Designing a minibinder for a formylmethanofuran dehydrogenase subunit E domain

The target is a formylmethanofuran dehydrogenase subunit E domain-containing protein from Thermoprotei. Its binding site brings together a helix, neighboring strands and loops, and the end of the chain.

Target sequence: MEEWSLRRLSLDEAAVFHGHLGPFLALGYRAGEIVVEILKPSSFNELKAVVRCPLKTPYSCFIDGVQCSTCCTVGKRTLEIVEGDGITLEVEGPRGGRLRLKVREEAFSKIRSTNKLEEAARWVLDAPLEALFEIL

Starting binder: SEAERARERAKELAEELLEITKELKRRFEANIGKFSPRDRRWLRHLDEKMLENIAKMRAAIAERDPKRARKYSELTKYMAATFLIMVKEAEAQ

A model of the two together, with the target as the first chain:
């Protein structure tokens, strides 16, 4: 029996859905990967997410990344969006599970200082998680 | 070599994470009555998954797969941080 089997979009499929591979899409995708790996839901219905972020691009692209990696979506009402400064992801899951991640200011600074979107996204995909997120 | 030093440091990290996991479990058990049944289930799940991920980390080290070893160490650190926050809250009651 496989240890874990939540079906979700790959990163490439997320980029097609979103229209391109940007750094905030990549951030959201990786945040959702952490959540799924730790909470270990058995189906798409076991997670409920809240994303707090600025409601404008490029920051709101984080939402698309989370939807693609967690299957928490606005349409299924398993993802709620709350306007705010900074970017956080809070997820509740099975077995009383709760996780809260915040995007680190250092990650914002690195992304802003990188001229090309593809390079910024690549950095996000290759970065150690400690450079991207802190646990709340 | 640089690769061999990194591999040895990864082995040391795996041992450190295991000791942290054991200490967190001990502190959890010492405060068991301060947790709701729901939080006990969550913390037991985290304990089991930290041990599982440390074993996977060690397997990745033995297979000379540093990317997989890093993945499991990072996930274990996040689980441990979550666990620690909850234990510290209970201890402060």
């Amino acid at each position: 029996m496989e240890e874990w089997s939540l079906r979700r979009l790959s990163l490439d499929e997320a980029a097609v859905f979103h229209g391109h591979l940007g750094p905030f899409l990549a951030l959201g995708y990786r945040a959702g990967e952490i959540v799924v790996e730790i909470l270990k839901p058995s189906s798409f219905n076991e997670l409920k997410a809240v994303v707090r972020c600025p409601l404008k691009t490029p920051y709101s692209c984080f939402i698309d990344g989370v939807q693609c990696s967690t299957c928490c979506t606005v349409g299924k009402r398993t993802l709620e969006i709350v306007e705010g400064d900074g970017i956080t992801l809070e997820v509740e899951g099975p077995r009383g599970g709760r996780l809260r991640l915040k995007v680190r200011e250092e990650a914002f600074s690195k992304i802003r200082s990188t001229n090309k979107l593809e390079e910024a996204a690549r950095w996000v995909l290759d970065a150690p998680l400690e450079a991207l997120f802190e646990i709340l | 070599s640089e690769a061999e030093r990194a591999r040895e440091r990864a082995k040391e990290l795996a041992e450190e994470l295991l000791e942290i996991t054991k200490e967190l479990k001990r502190r959890f058990e010492a405060n068991i009555g301060k947790f709701s049944p729901r939080d006990r289930r969550w913390l037991r799940h985290l304990d089991e998954k930290m041990l599982e991920n440390i074993a996977k980390m060690r397997a990745a080290i033995a297979e000379r797969d540093p990317k997989r070893a890093r993945k499991y160490s990072e996930l274990t650190k996040y689980m441990a941080a979550t666990f620690l926050i909850m234990v510290k809250e209970a201890e402060a009651q």

The 93-residue binder faces the site with its second and third helices. Each variant makes replacements in the working design, the best binder so far, and is compared with it. All structures and effects of sequence changes are inferred from a prediction model, not measured.

Problem: What does E52R + Y78W + I85Y do to the starting binder?

Solution: Predicted binding is weaker, and the model cannot place the variant reliably. The binder's Tyr78 originally rests against target Ile34, Leu129 and Ile135 and hydrogen-bonds to the backbone of Leu129 and Phe133. Tryptophan may fit poorly there, but the other replacements could also contribute.

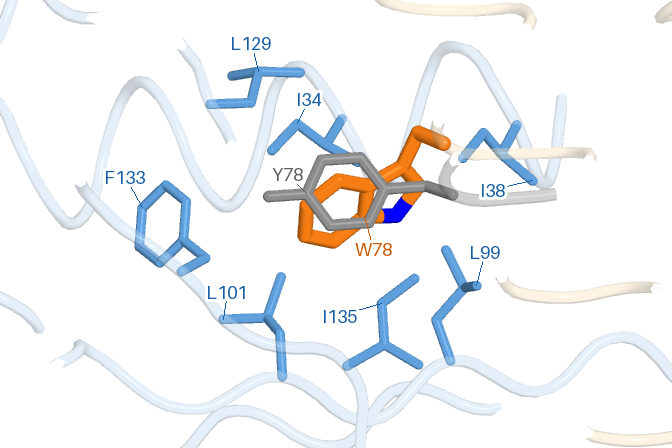
Y78W near target Ile34, Leu129 and Ile135, with the old side chain gray, the new one orange and target residues blue. The close-ups each come from a single predicted structure, whose polar contacts are dashed; the text counts only contacts that most of the models share.

Problem: How does E74D + L75E + I85A fare?

Solution: It comes out far behind in the prediction, with no dependable placement. Binder Glu74 normally hydrogen-bonds to the backbone of target Leu129, which a shorter aspartate might not reach. L75E also puts a negative charge where leucine meets the target's Glu37.

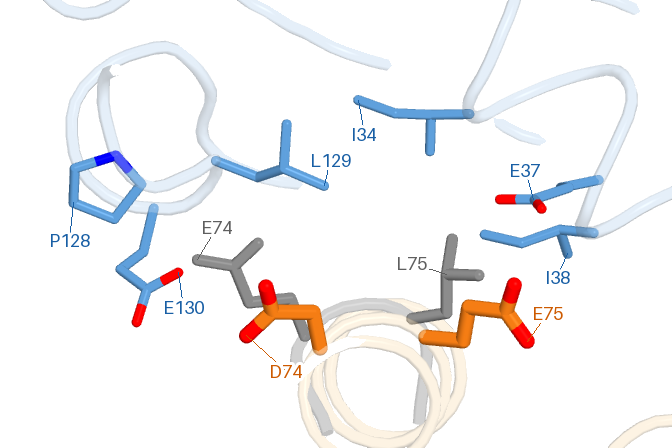
E74D + L75E beside target Glu37, Pro128 and Leu129.

Problem: What about K71S + E74Q + L75Y?

Solution: This variant is much less likely to bind, by the model, and its position is uncertain. Binder Lys71 and Leu75 both border target Glu37, so losing a positive charge and adding a bulky ring may each hurt.

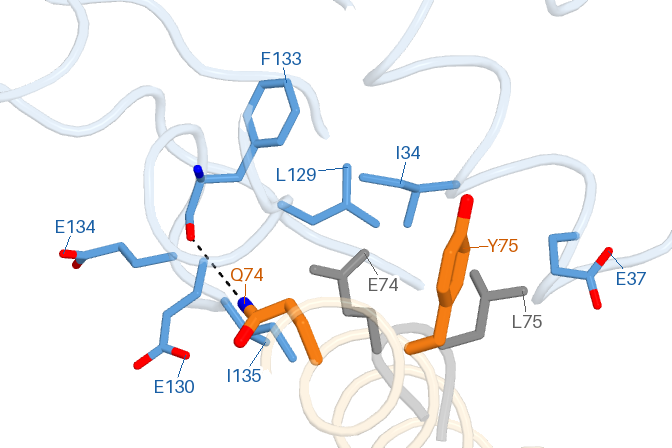
L75Y + E74Q near target Ile34, Glu37 and Leu129.

Problem: What happens with E74M alone?

Solution: It is expected to reduce affinity, and no convincing complex emerges. Methionine could cover target Pro128 and Leu129 but cannot match glutamate's backbone hydrogen bond, suggesting that this position needs polarity.

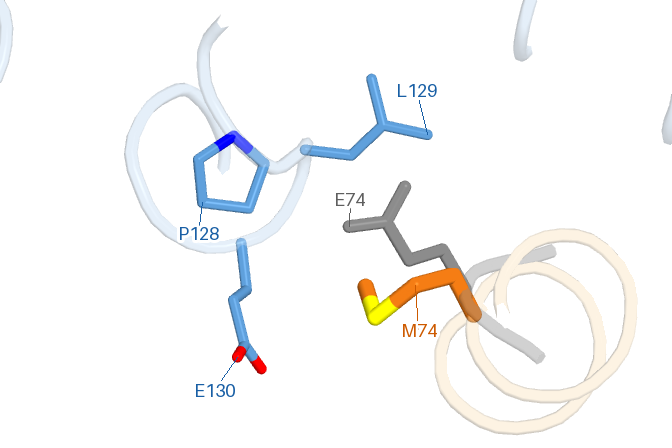
E74M beside target Pro128, Leu129 and Glu130.

Problem: How does K67R + Y78L compare?

Solution: Predicted binding is stronger, and this becomes the working design. Binder Leu78 gives up tyrosine's hydrogen bonds but keeps its nonpolar partners, target Ile34, Leu129 and Ile135. The binder's Ile85 settles against Ile135 too, while its Arg67 only grazes target Asp126. Either replacement could account for the gain.

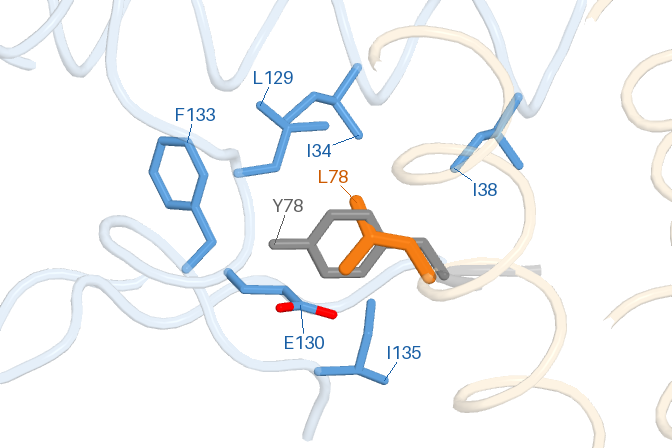
Y78L among target Ile34, Leu129 and Ile135.

Problem: What does K49Q + L78Y, which restores the tyrosine, do?

Solution: Predicted binding is essentially unchanged, so Leu78 stays. Binder Tyr78 regains its hydrogen bonds and Gln49 leans on target Lys40, but binder Ile85 loses its contact with target Ile135. Position 78 seems to accept either residue.

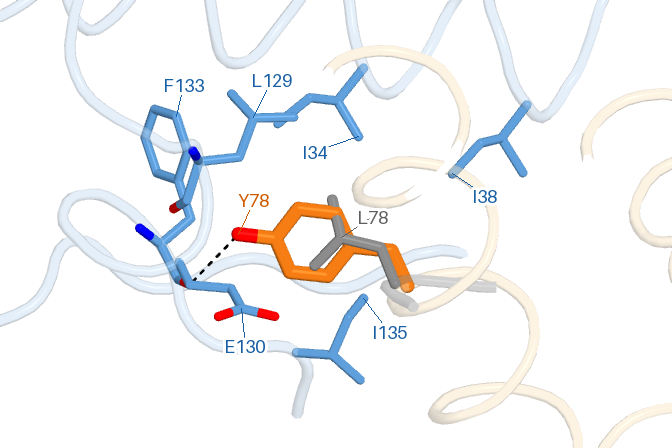
L78Y near target Leu129, Phe133 and Ile135.

Problem: What is the effect of M79Q, on the third helix?

Solution: Predicted binding is much weaker. Glutamine still touches target Ile38, as methionine does, but a polar amide is probably a poor partner for that hydrocarbon side chain. Binder His45 also loses its hydrogen bond to the Ile38 backbone.

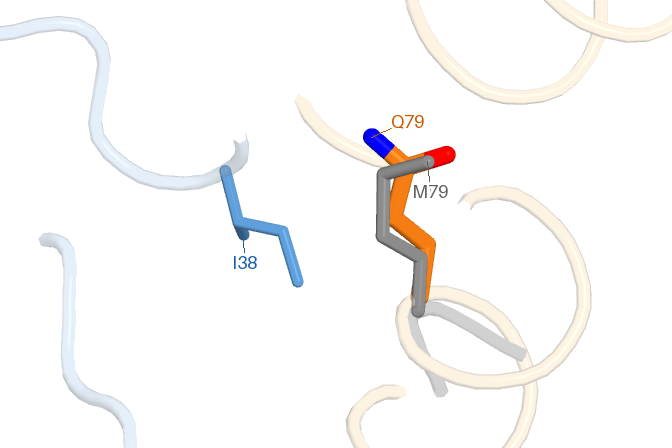
M79Q beside target Ile38.

Problem: How does R41Y + E52Q + T82W fare?

Solution: The model finds it far less likely to bind and cannot settle on an arrangement. Binder Thr82 lies against target Leu99, where tryptophan may be too large, although the other two replacements cloud that reading.

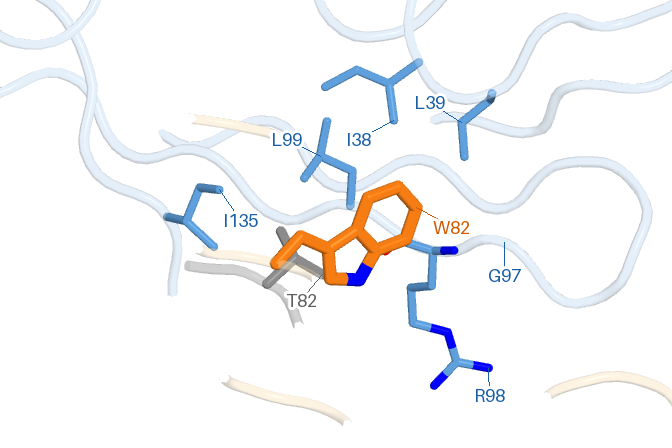
T82W near target Ile38, Leu99 and Ile135.

Problem: What comes of E52Y + E74L + M79F?

Solution: It falls far behind in the prediction, again without a reliable placement. Leucine cannot make binder Glu74's hydrogen bond, and a rigid phenylalanine may fit target Ile38 less well than flexible methionine. Their effects cannot be separated.

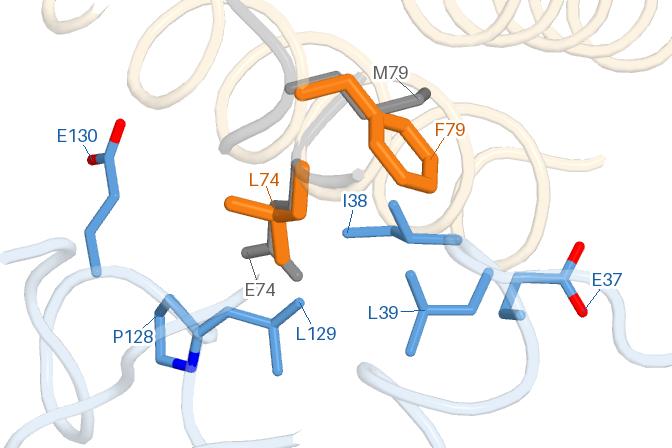
E74L + M79F, laid onto the earlier design's pose, near target Ile38, Pro128 and Leu129.

Problem: What does the charge reversal R38E do on the second helix?

Solution: It is expected to reduce affinity. The contacts do not explain this: the replacement removes a positive charge near target Arg98, and glutamate keeps touching target Gly96 while adding a hydrogen bond to its backbone.

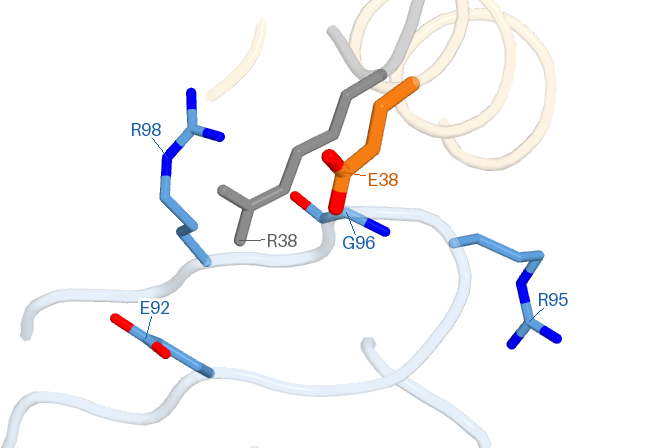
R38E near target Gly96 and Arg98.

Problem: How does H45F, on the same helix, compare?

Solution: It comes out ahead in the prediction and is carried forward. Phenylalanine gives up histidine's hydrogen bonds to target Ile38 and Arg95 but still lies against Lys40 and Arg95. Their long side chains have nonpolar stems, which plausibly suit a nonpolar ring. Binder Arg38 also gains a hydrogen bond to the target's Gly96 backbone.

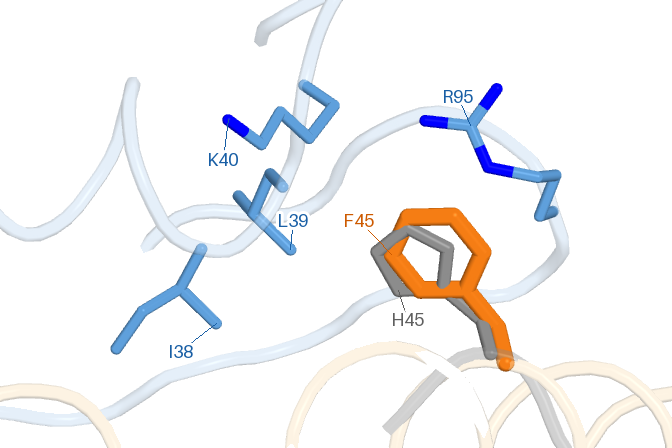
H45F beside target Ile38, Lys40 and Arg95.

Problem: What happens with E29R + E74Q?

Solution: The variant is less likely to bind, by the model. Binder Arg29 makes no lasting contact. Gln74 stays against target Pro128 and Leu129 but loses the backbone hydrogen bond, and binder Arg70 loses its bonds to the backbone of target Asp126 and Ala127. Glutamate's charge may help hold that arginine in place.

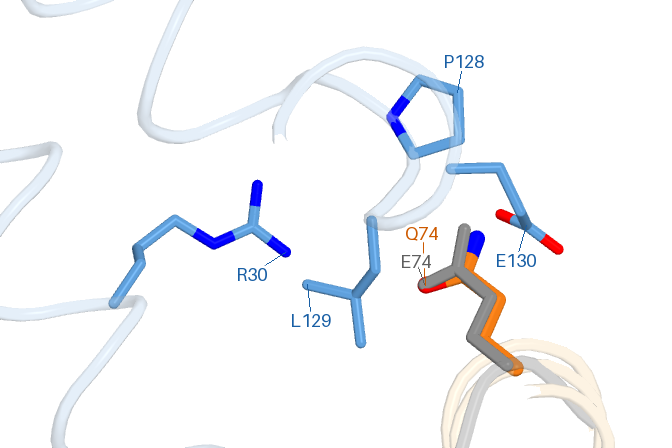
E74Q beside target Pro128 and Leu129.

Problem: What about A81M + I85F, near the binder's end?

Solution: Predicted binding drops sharply. Binder Ala81 and Ile85 both touch target Ile135, whereas Met81 finds no steady partner and Phe85 merely brushes Leu136. The larger side chains apparently cannot nestle against the target's tail.

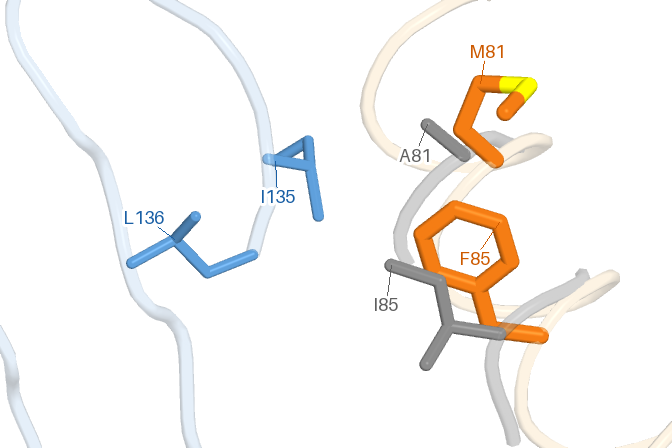
I85F + A81M near target Ile135 and Leu136.

Problem: How does E74I + L75W + K77Y fare?

Solution: It is expected to reduce affinity greatly. Binder Trp75 reaches target Ile34, Glu37 and Leu129, but Ile74 loses the hydrogen bond to Leu129, and Tyr77 loses lysine's salt bridge to target Glu130. Binder Arg70 lets go of the target backbone too. The added bulk does not seem to repay these polar losses.

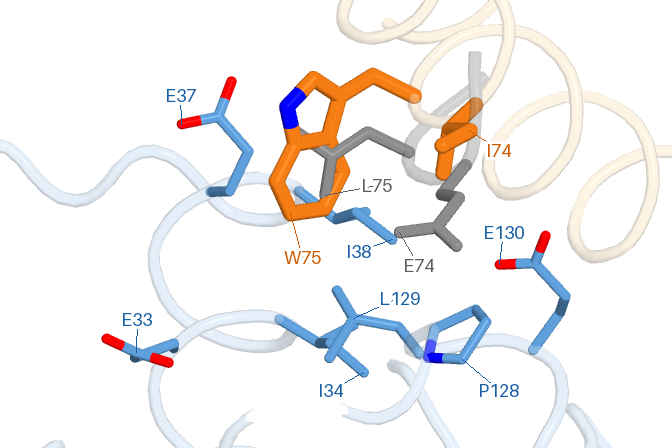
L75W + E74I near target Ile34, Glu37 and Leu129.

Problem: What is the effect of L46F + I85E?

Solution: Predicted binding is far weaker. Binder Phe46 reaches target Leu99 and Ile135, but Glu85 gives up isoleucine's contacts with Ile135 and Leu136. The binder shifts, and its Arg38 and Arg41 leave the target's Arg95–Gly96 loop. The new ring, the new charge or both may displace it.

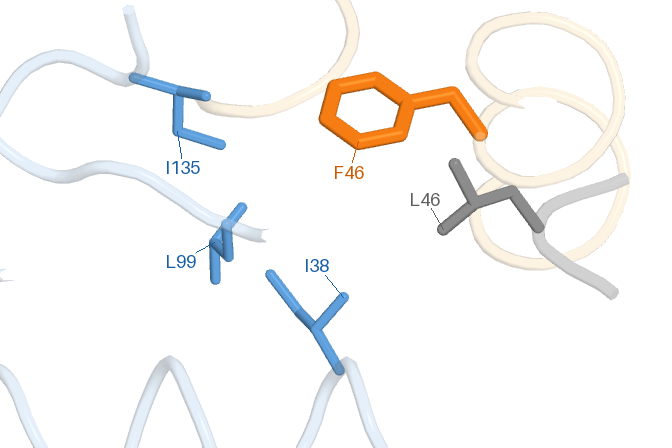
L46F near target Ile38, Leu99 and Ile135.

Problem: What does A3E + K49N + T82K do?

Solution: It is expected to enhance affinity and becomes the working design. Binder Asn49 hydrogen-bonds to the backbone of target Ile38 and rests against Lys40. Binder Lys82 lies along target Ile135 and bonds to the Leu136 backbone, while Glu3 stays out of contact. A salt bridge forms from binder Lys71 to target Glu37 as the one from binder Lys77 disappears. The new hydrogen bonds plausibly help, though no replacement is isolated.

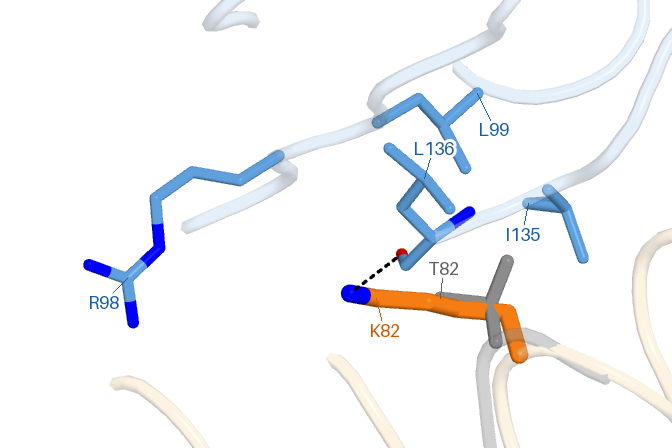
T82K beside target Ile135 and Leu136.

Problem: How does A30R + E74Q + F83H compare?

Solution: It comes out behind in the prediction. Binder positions 30 and 83 make no steady target contact, and Gln74 keeps the hydrogen bond to target Leu129 this time. Yet binder Arg70 again loses its backbone bonds and Lys71 its salt bridge, hinting that glutamate's charge supports its neighbors.

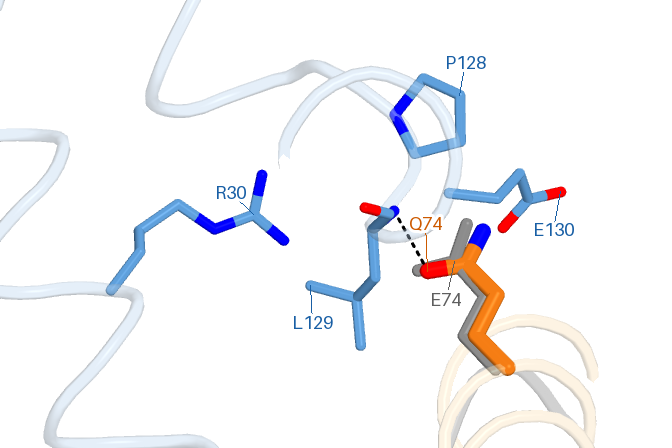
E74Q near target Pro128, Leu129 and Glu130.

Problem: What happens with N53A, on the second helix?

Solution: Predicted binding holds about level, and the working design keeps Asn53. Neither side chain makes lasting contact with the target, which probably explains the indifference.

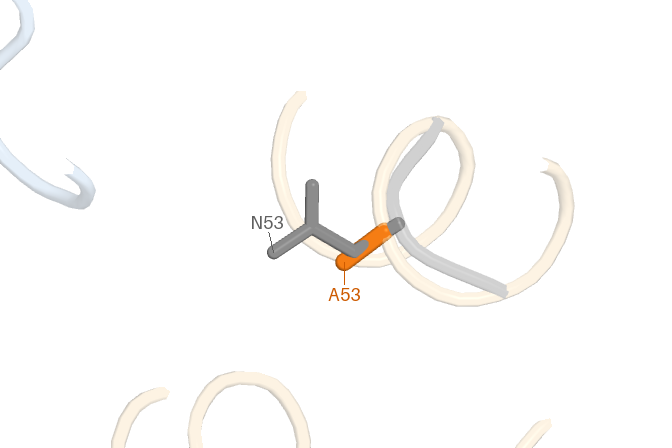
N53A, with no target residue close enough to be drawn.

The best design overall carries A3E + H45F + K49N + K67R + Y78L + T82K. Its predicted binding is much stronger than the starting binder's, and the model is confident about its interface.

Final binder: SEEERARERAKELAEELLEITKELKRRFEANIGKFSPRDRRWLRFLDENMLENIAKMRAAIAERDPRRARKYSELTKLMAAKFLIMVKEAEAQ

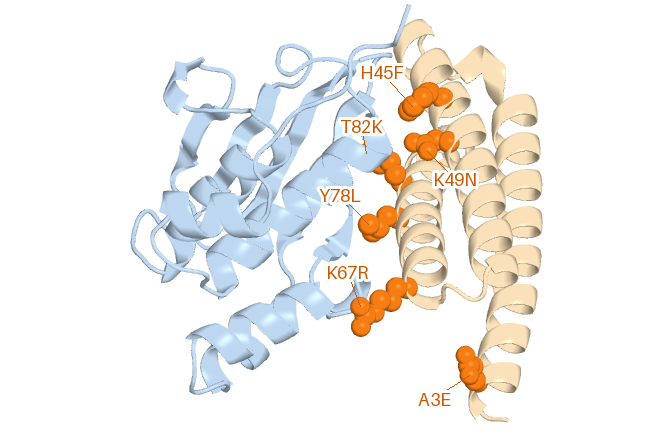
The final complex, with the target pale blue, the binder pale orange and side chains that differ from the start as orange spheres.

The predictions favor a nonpolar center against the target's Ile34, Ile38, Leu129 and Ile135, supplied by binder Leu75, Met79 and leucine or tyrosine at 78. Compact Ala81 and nonpolar Ile85 suit the target's tail. On the second helix, a nonpolar ring at 45 suits target Lys40 and Arg95, while Trp42, never varied, covers the target's Gly96 and Gly97.

Around that center, the favored design has polar side chains that reach the target's backbone: Arg38, Asn49, Arg70, Glu74 and Lys82. Its Asp39 and Lys71 form salt bridges with target Arg98 and Glu37. The predictions argue against replacing binder Glu74, reversing the charge at 38 or putting a polar amide at 79. Bulky replacements at 75, 81 and 85 also fare poorly, though only combinations were tried.